A nanobody against a UspA domain-containing protein, mutation by mutation

Target, UspA domain-containing protein from Marinifilaceae: MSFKKQHILVLIQDIQSTSIAIKHAFTLAKLFKSGVAIACYPSKKNKANTSVNQYLAENINLQSIPYKIIELKNSKREPNLSIQELDAIFIVTQFPKGSLNHFLKRNAIFKWILEAKIPSILVTEQTNPDCEYKNIIVPIDNKRESKEKMIWASYFGRFNNAIIHLIAPNEKSEGYLRTIKATLLFTKKMFEQFTFEYKIVKTECQSKNINREAIKFSKNYNSDLIVLMSNRNPGWITSYSGPTQLKSILRKEQNPILFINPLKDYYLPCN
Starting binder, a 113-residue nanobody: QVQLVESGGGLVQPGRSLRLSCAASGYPPPFLDMAWYRQAPGKQRELVASIIYFGSPKYADSVKGRFTISRDNGKNTVYLQMNSLKPEDTAVYYCNVNPLGYWGQGTQVTVSS

Modelled complex:
């Protein structure tokens, strides 16, 4: 199966600083029976294709997974053609160990991740390169668009027989509690159409703290992925506090993060 | 919430074709599964075809090779092309967004001489 198939899209700056992302992309491609598209910037000293192919030959068990290498150009027209035209299902990228602030200030990849219409899997130098994606952590909150988190998590159950761990808050407000209960009932009904296992982990925290609680749970448990969602509030996207929260999590978290930008316009109330 | 409206049903002779459409308003994200189901009088609702985010479309054995499901994301519309229709294809056809559980009201297809 050549390039008619769906792809895991890896966004890289430099092969040495993205080796973990490449390993994760091939693992995901095996799990979802897809190819890998490696999008990289051209090197002034060497062509990116040569460096990537040498790295793959020396370091990656390809197991007949098809791949292609795409050179990114410094052209705004190519980003406007949308990465989705590559039939990508996930974006994978690695945040560099050093110069994180420098990378984030000038990097088009980070900007695309914050605006992408498909999920991104974010890894760091601390992320286990041999992740199997068998234990998925999903924080439950009281936001309407959070159903996307459960839907994306379900694909890991459906295609990898992963166990989905739903981290549930303990809301005290009647309205918030009713919302959490409704979300859990929806999730149970959806998940039970399939054969994968899921667990509900009750916590003592409120929804506003659920992401931190899920990170704590993941550190004390053999987890492989944490599912997080951006707040598409206009102030969040344009404010330093929104990107700062993601940066703070990336500095501390060893597990891959599935980062979702909600498609909020599709969830406008009809009733 | 998503509303699904089916159209394109009708009365046709055996061997003819119909094309069903399912137009979505408030369309859910494109990563959701879309499917066609049908229910004949006195029978349980059965899956006819599905188009899922990952992988190829799936078909019931009874319609494989005769029916084709497709999606036009620009129009938020899913189609079911039904060729070589048989009397046993007579049913109400429903559009569904899985796993969220949204259903249309259905469109009648009758295949009769």
């Amino acid at each position: 199966m050549s390039f008619k198939k769906q792809h895991i899209l890896v966004l890289i700056q430099d092969i040495q600083s993205t080796s973990i992302a490449i390993k994760h992309a091939f693992t995901l491609a095996k799990l979802f029976k897809s190819g890998v598209a490696i999008a990289c910037y051209p090197s002034k000293k060497n062509k990116a294709n040569t460096s990537v192919n040498q790295y793959l030959a020396e370091n990656i068990n390809l197991q007949s997974i098809p791949y292609k290498i795409i050179e990114l150009k410094n052209s705004k027209r190519e980003p406007n053609l949308s990465i989705q035209e590559l039939d990508a299902i996930f974006i994978v990228t690695q945040f560099p160990k050093g110069s994180l602030n420098h990378f984030l200030k000038r990097n088009a990849i980070f900007k695309w991740i914050l605006e992408a219409k498909i999920p991104s899997i974010l890894v760091t130098e601390q992320t286990n390169p041999d992740c199997e994606y068998k234990n998925i952590i999903v924080p439950i909150d009281n936001k309407r668009e959070s159903k996307e988190k459960m839907i994306w998590a379900s694909y890991f159950g459906r295609f990898n027989n992963a166990i989905i761990h739903l981290i549930a808050p303990n809301e005290k407000s009647e309205g918030y509690l009713r919302t959490i209960k409704a979300t859990l009932l929806f999730t149970k009904k959806m998940f039970e159409q399939f054969t994968f296992e899921y667990k509900i982990v009750k916590t003592e925290c409120q929804s506003k703290n659920i992401n931190r609680e899920a990170i704590k749970f993941s550190k004390n448990y053999n987890s492989d992925l944490i599912v997080l969602m951006s707040n598409r509030n206009p102030g969040w996207i344009t404010s330093y506090s929104g990107p700062t929260q993601l940066k703070s999590i990336l500095r501390k978290e060893q597990n891959p993060i599935l980062f979702i930008n909600p498609l909020k316009d599709y969830y406008l109330p009809c009733n | 919430q998503v509303q699904l409206v089916e159209s394109g049903g009708g009365l046709v002779q055996p061997g003819r074709s119909l094309r069903l459409s399912c137009a979505a308003s408030g369309y859910p994200p494109p990563f959701l599964d879309m499917a066609w189901y049908r229910q004949a009088p006195g029978k349980q609702r059965e899956l006819v075809a599905s188009i899922i985010y990952f992988g190829s479309p799936k078909y019931a054995d009874s319609v494989k090779g005769r029916f084709t499901i497709s999606r036009d994301n620009g129009k938020n519309t899913v189609y079911l092309q039904m060729n070589s229709l048989k009397p046993e294809d007579t049913a109400v056809y429903y559009c569904n967004v899985n796993p969220l559980g949204y259903w249309g009201q259905g469109t009648q297809v009758t295949v009769s001489s």

Binder residues are numbered sequentially along the chain, not by an antibody scheme. The target site is built mainly from two helical stretches, R144 to F159 and F186 to Q193. Beside them lie strand residues such as F90 and I118, and a loop running from N261 to L268. It is a mixed surface: greasy and aromatic side chains (F32, I151, W152, F159, F186) sit among charged ones (R144, E145, K147, E148, R158). The binder can reach it with its three variable loops, CDR1, CDR2 and CDR3.

The structures, and every gain, loss or tie described here, are computed estimates rather than measurements. Whether any of these designs really binds is unknown. The starting binder could not be placed on the target reliably, so its contacts were unknown. Each mutant was compared with the current lead, which at first was the starting binder.

1. The first mutation was P30->R, in CDR1. It replaced a compact, nonpolar residue, whose contacts could not be read, with a long, positively charged one. The mutant was predicted to bind better, and R30 was carried forward. In the model, R30 only grazed target I118, a contact too slight to explain the gain.

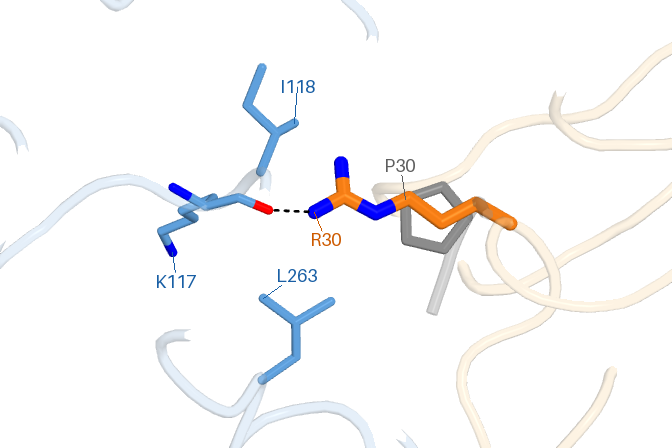
P30->R in close-up, with the old side chain in gray, the new one in orange and target residues K117, I118 and L263 in blue. Here and below, any dashes link polar atoms that lie close in one sampled model; only those that persist from model to model count as bonds in the text.

2. G26->K came next, at the start of CDR1. In the current lead, G26 made a slight contact with target Y266. Lysine added a long, charged side chain where there had been none. This mutant was predicted to bind worse, so G26 stayed. Its placement was too uncertain for new contacts to be read; the added bulk may have been hard to fit.

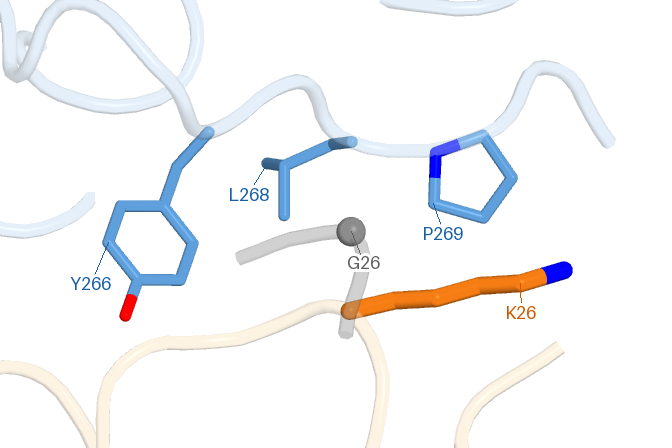
G26->K in close-up, with target residues Y266, L268 and P269.

3. The same glycine, still lightly touching Y266, was then changed by G26->V, which added a smaller, nonpolar side chain. Again the prediction was for worse binding, and the lead did not change. No dependable contacts emerged for V26. As lysine and valine differ in charge but both add bulk, size is the likelier common problem.

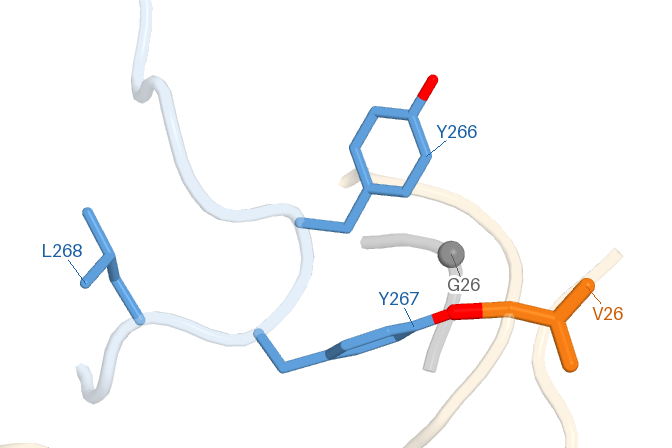
G26->V in close-up, with target residues Y266, Y267 and L268.

4. P28->K moved two residues along CDR1. P28 had been packed against target L263 and Y266, and the mutation exchanged its nonpolar ring for a flexible, charged chain. The mutant was predicted to bind worse, and P28 was kept. K28 could not be placed with confidence. A likely reason is that a charged side chain suits the neighborhood of L263 less well than a nonpolar one.

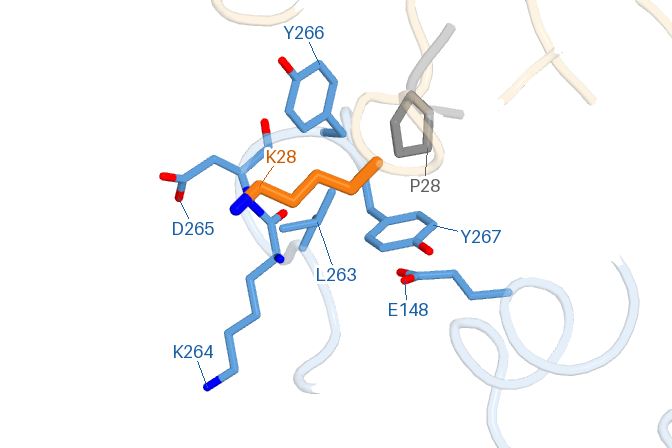
P28->K, laid onto the earlier design's pose, with target residues E148, L263, K264, D265, Y266 and Y267.

5. In CDR3, L100 packed against target F186. L100->G removed that side chain altogether. The result was predicted to bind worse, leaving L100 in the lead. The model gave no trustworthy position for G100, but the loss of nonpolar contact with F186 is a plausible cause.

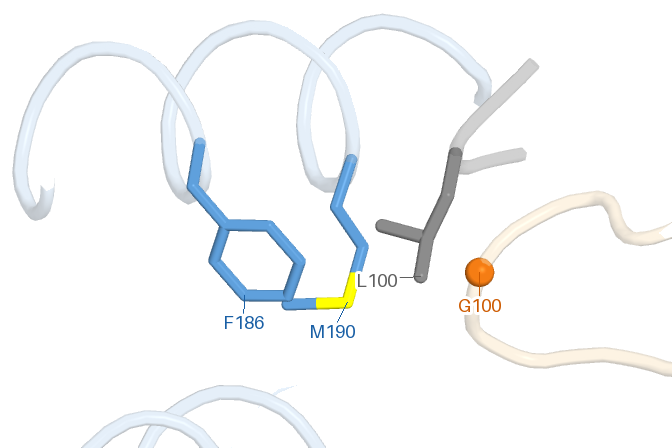
L100->G in close-up, with target residues F186 and M190.

6. L100->K tested the same position, and the same packing on F186, with a side chain that was long but charged. It too was predicted to bind worse, and the lead stood. K100's contacts remained unresolved. Length alone evidently did not replace leucine, probably because lysine's charge is a poor match for F186.

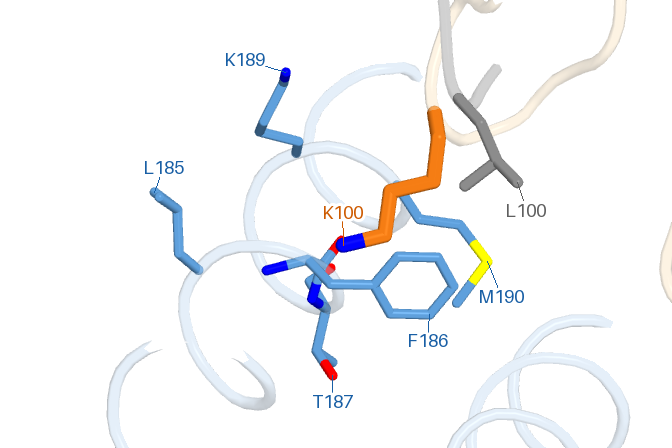
L100->K, laid onto the earlier design's pose, with target residues L185, F186, T187, K189 and M190.

7. G55, in CDR2, used its backbone to hydrogen-bond with target Q6. G55->L placed a large nonpolar side chain at this position. The mutant was predicted to bind much worse, and G55 was retained. The complex could no longer be modelled reliably, perhaps because the added bulk disturbed a close approach.

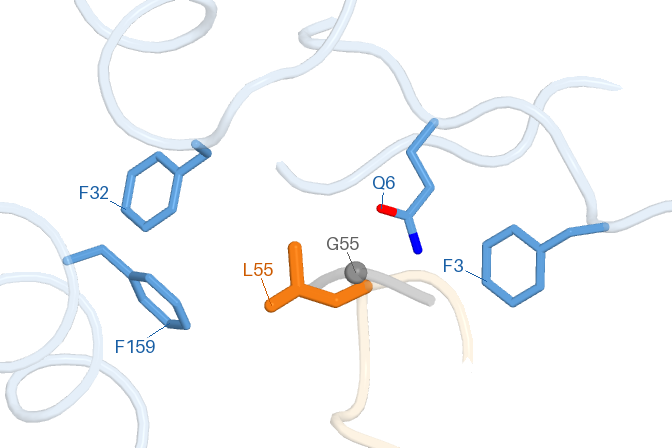
G55->L in close-up, with target residues F3, Q6, F32 and F159.

8. Two CDR1 mutations were made together: Y27->K and R30->V. Y27 had packed against target E148, I151 and Y267, while R30 had grazed I118. The double mutant was predicted to bind much worse, so both original residues stayed. Neither new residue had a readable contact. The pair removed an aromatic ring and a positive charge at once, and the result cannot say which loss mattered more.

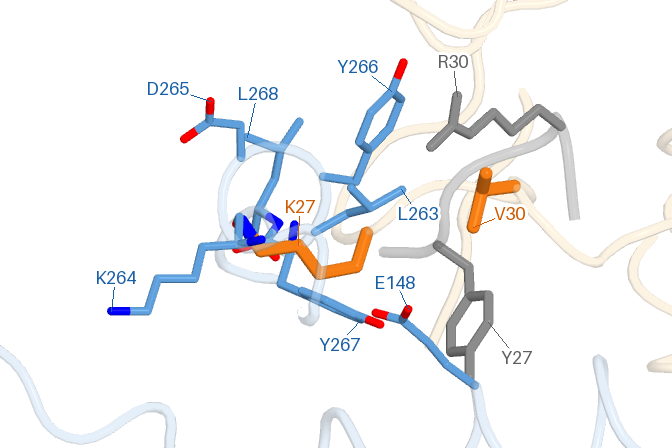
Y27->K with R30->V, laid onto the earlier design's pose, with target residues E148, L263, K264, D265, Y266, Y267 and L268.

9. P99->L returned to CDR3. P99 packed against target M190 and F194, and its backbone hydrogen-bonded to Q193. The mutant was predicted to bind about equally well, and was not carried forward. L99 kept the packing on M190 and F194, but the hydrogen bond to Q193 was no longer seen. Retained nonpolar contact may have offset that loss.

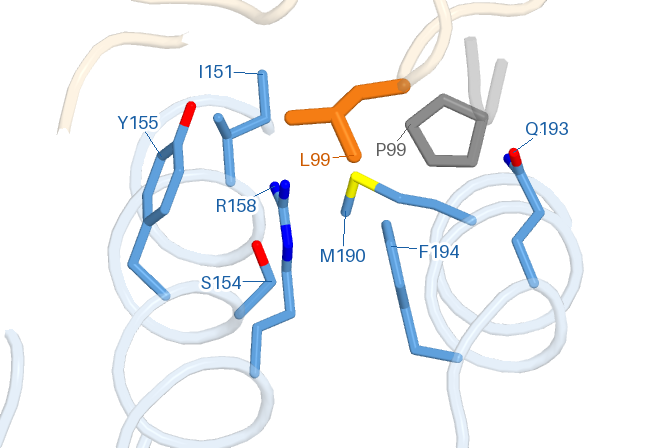
P99->L in close-up, with target residues I151, S154, Y155, R158, M190, Q193 and F194.

10. G55->T revisited the CDR2 glycine and its backbone hydrogen bond to Q6, this time with a side chain smaller than leucine and partly polar. Worse binding was predicted, and G55 remained. T55 had no dependable placement. The polar group did not rescue the position, which again points to bulk as the likely difficulty.

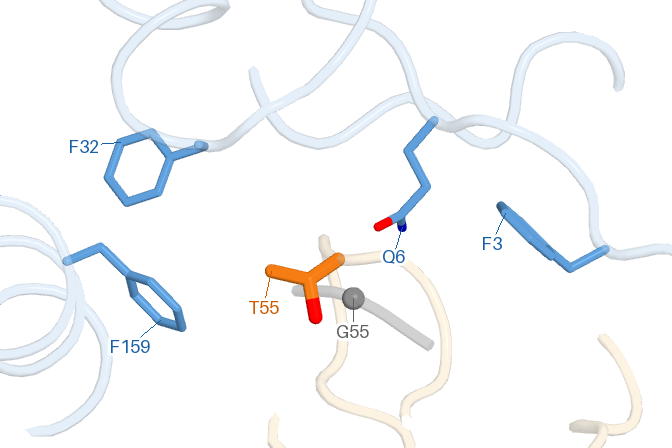
G55->T in close-up, with target residues F3, Q6, F32 and F159.

11. G55->A made the smallest addition possible here, a single methyl group, beside the same backbone contact with Q6. Even this mutant was predicted to bind worse, and the lead was unchanged. A55's contacts could not be established. The position seems to have little room for any side chain.

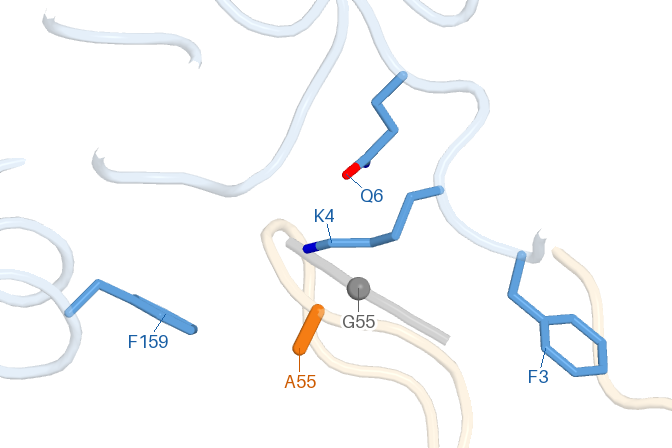
G55->A in close-up, with target residues F3, K4, Q6 and F159.

12. Two CDR3 mutations were combined: P99->N and G101->N. P99 packed against M190 and F194 and hydrogen-bonded through its backbone to Q193; G101 had no steady target contact. The double mutant was predicted to bind better, and both asparagines were carried forward. N99 kept the backbone hydrogen bond but lost the packing, and N101 still had no steady contact. The binder also shifted: P57 now packed against target F3, while F31 lost a backbone hydrogen bond to Y155. These mixed changes do not settle the cause, and neither mutation can be credited alone.

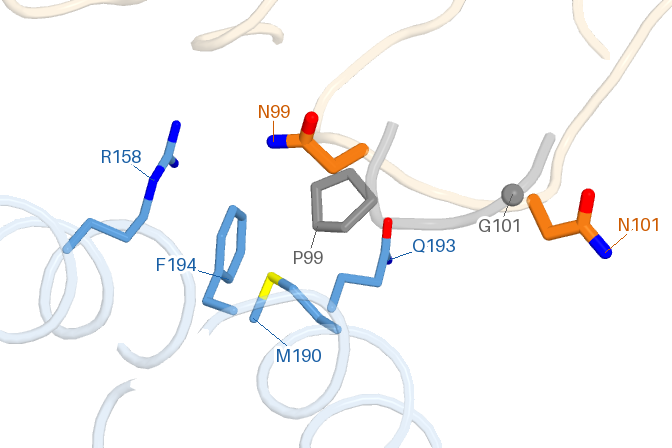
P99->N with G101->N in close-up, with target residues R158, M190, Q193 and F194.

13. On this new lead, Y27 packed against target R144 and Y266. Y27->F kept the aromatic ring but removed its hydroxyl group. The mutant was predicted to bind worse, and Y27 stayed. F27 made only slight contacts with E148 and Y266. The lost polar group is a likely factor, given the charged residues nearby.

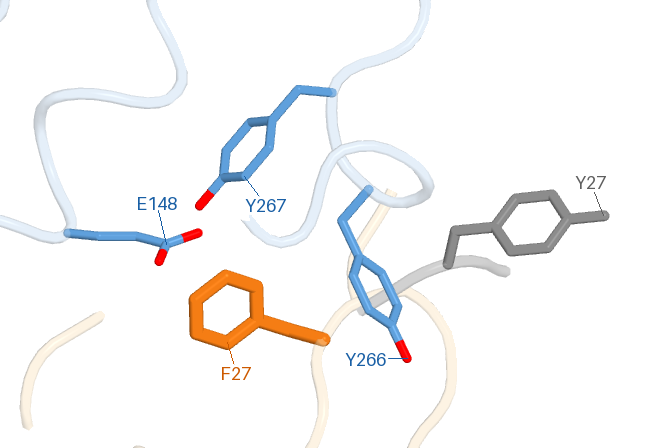
Y27->F, with the old binder laid onto the new pose, and target residues E148, Y266 and Y267.

14. P28->L revisited the position where lysine had been tried. In the shifted pose, P28 hydrogen-bonded through its backbone to target Y266. The leucine mutant was predicted to bind much better, and L28 joined the lead. Yet L28 itself only brushed D265, and the bond to Y266 was no longer seen. Elsewhere, framework residue A23 now packed against L268. These contacts do not fully account for so large a gain.

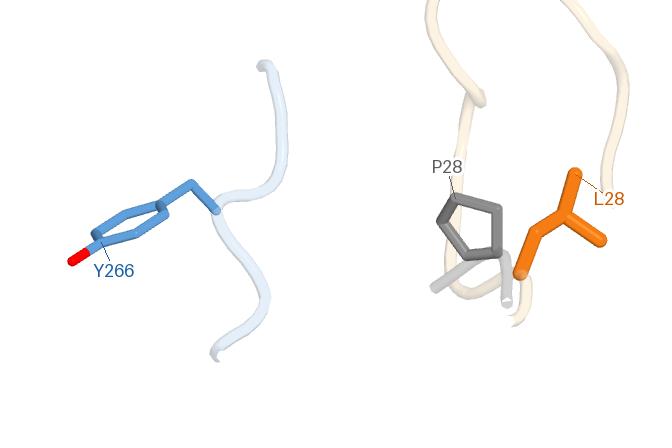
P28->L in close-up, with target residue Y266.

The last lead was also the best overall. It carried P28->L, P30->R, P99->N and G101->N, and was predicted to bind much better than the starting binder. Its modelled interface is only moderately certain.

Final binder: QVQLVESGGGLVQPGRSLRLSCAASGYLPRFLDMAWYRQAPGKQRELVASIIYFGSPKYADSVKGRFTISRDNGKNTVYLQMNSLKPEDTAVYYCNVNNLNYWGQGTQVTVSS

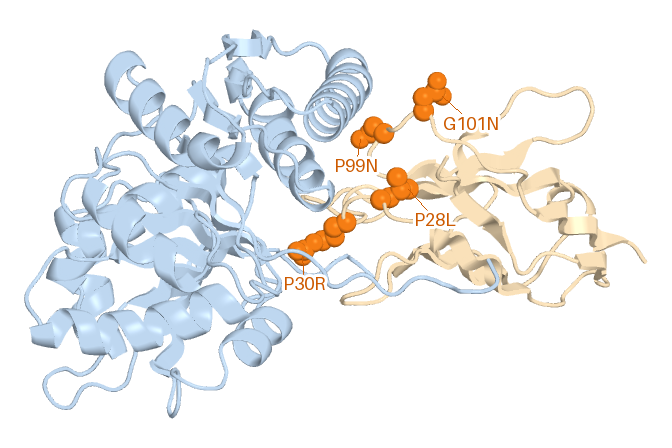
The whole final complex, with the target in pale blue, the binder in pale orange, and side chains that differ from the start as orange spheres.

What does this target want from a binder? In CDR1, the predictions favor a bare glycine at 26, since both lysine and valine did worse. They favor tyrosine at 27: phenylalanine was not enough, and lysine failed in a double mutant. At 28, nonpolar leucine was favored over proline, and lysine did worse. Arginine suits position 30. In the final model it forms a salt bridge with E148 and hydrogen-bonds to the backbone of K117 and N261. Valine there was tried only alongside Y27->K, so its own effect is unknown.

In CDR2, glycine is favored at 55, where its backbone meets Q6 and every added side chain did worse. Nearby, F54 fills a greasy patch that includes F32, F90 and F159. In CDR3, position 100 calls for a nonpolar side chain against F186 and M190; glycine and lysine both did worse. Position 99 tolerated leucine, while asparagine was favored only together with N101.

Other modelled contacts were never tested by mutation: L32 packs against I151 and W152, and D33 forms a salt bridge with R158. They suggest nonpolar and acidic side chains, respectively. Above all, the predictions advise against bulk at 26 and 55, and against lysine where the binder meets greasy residues at 28 and 100.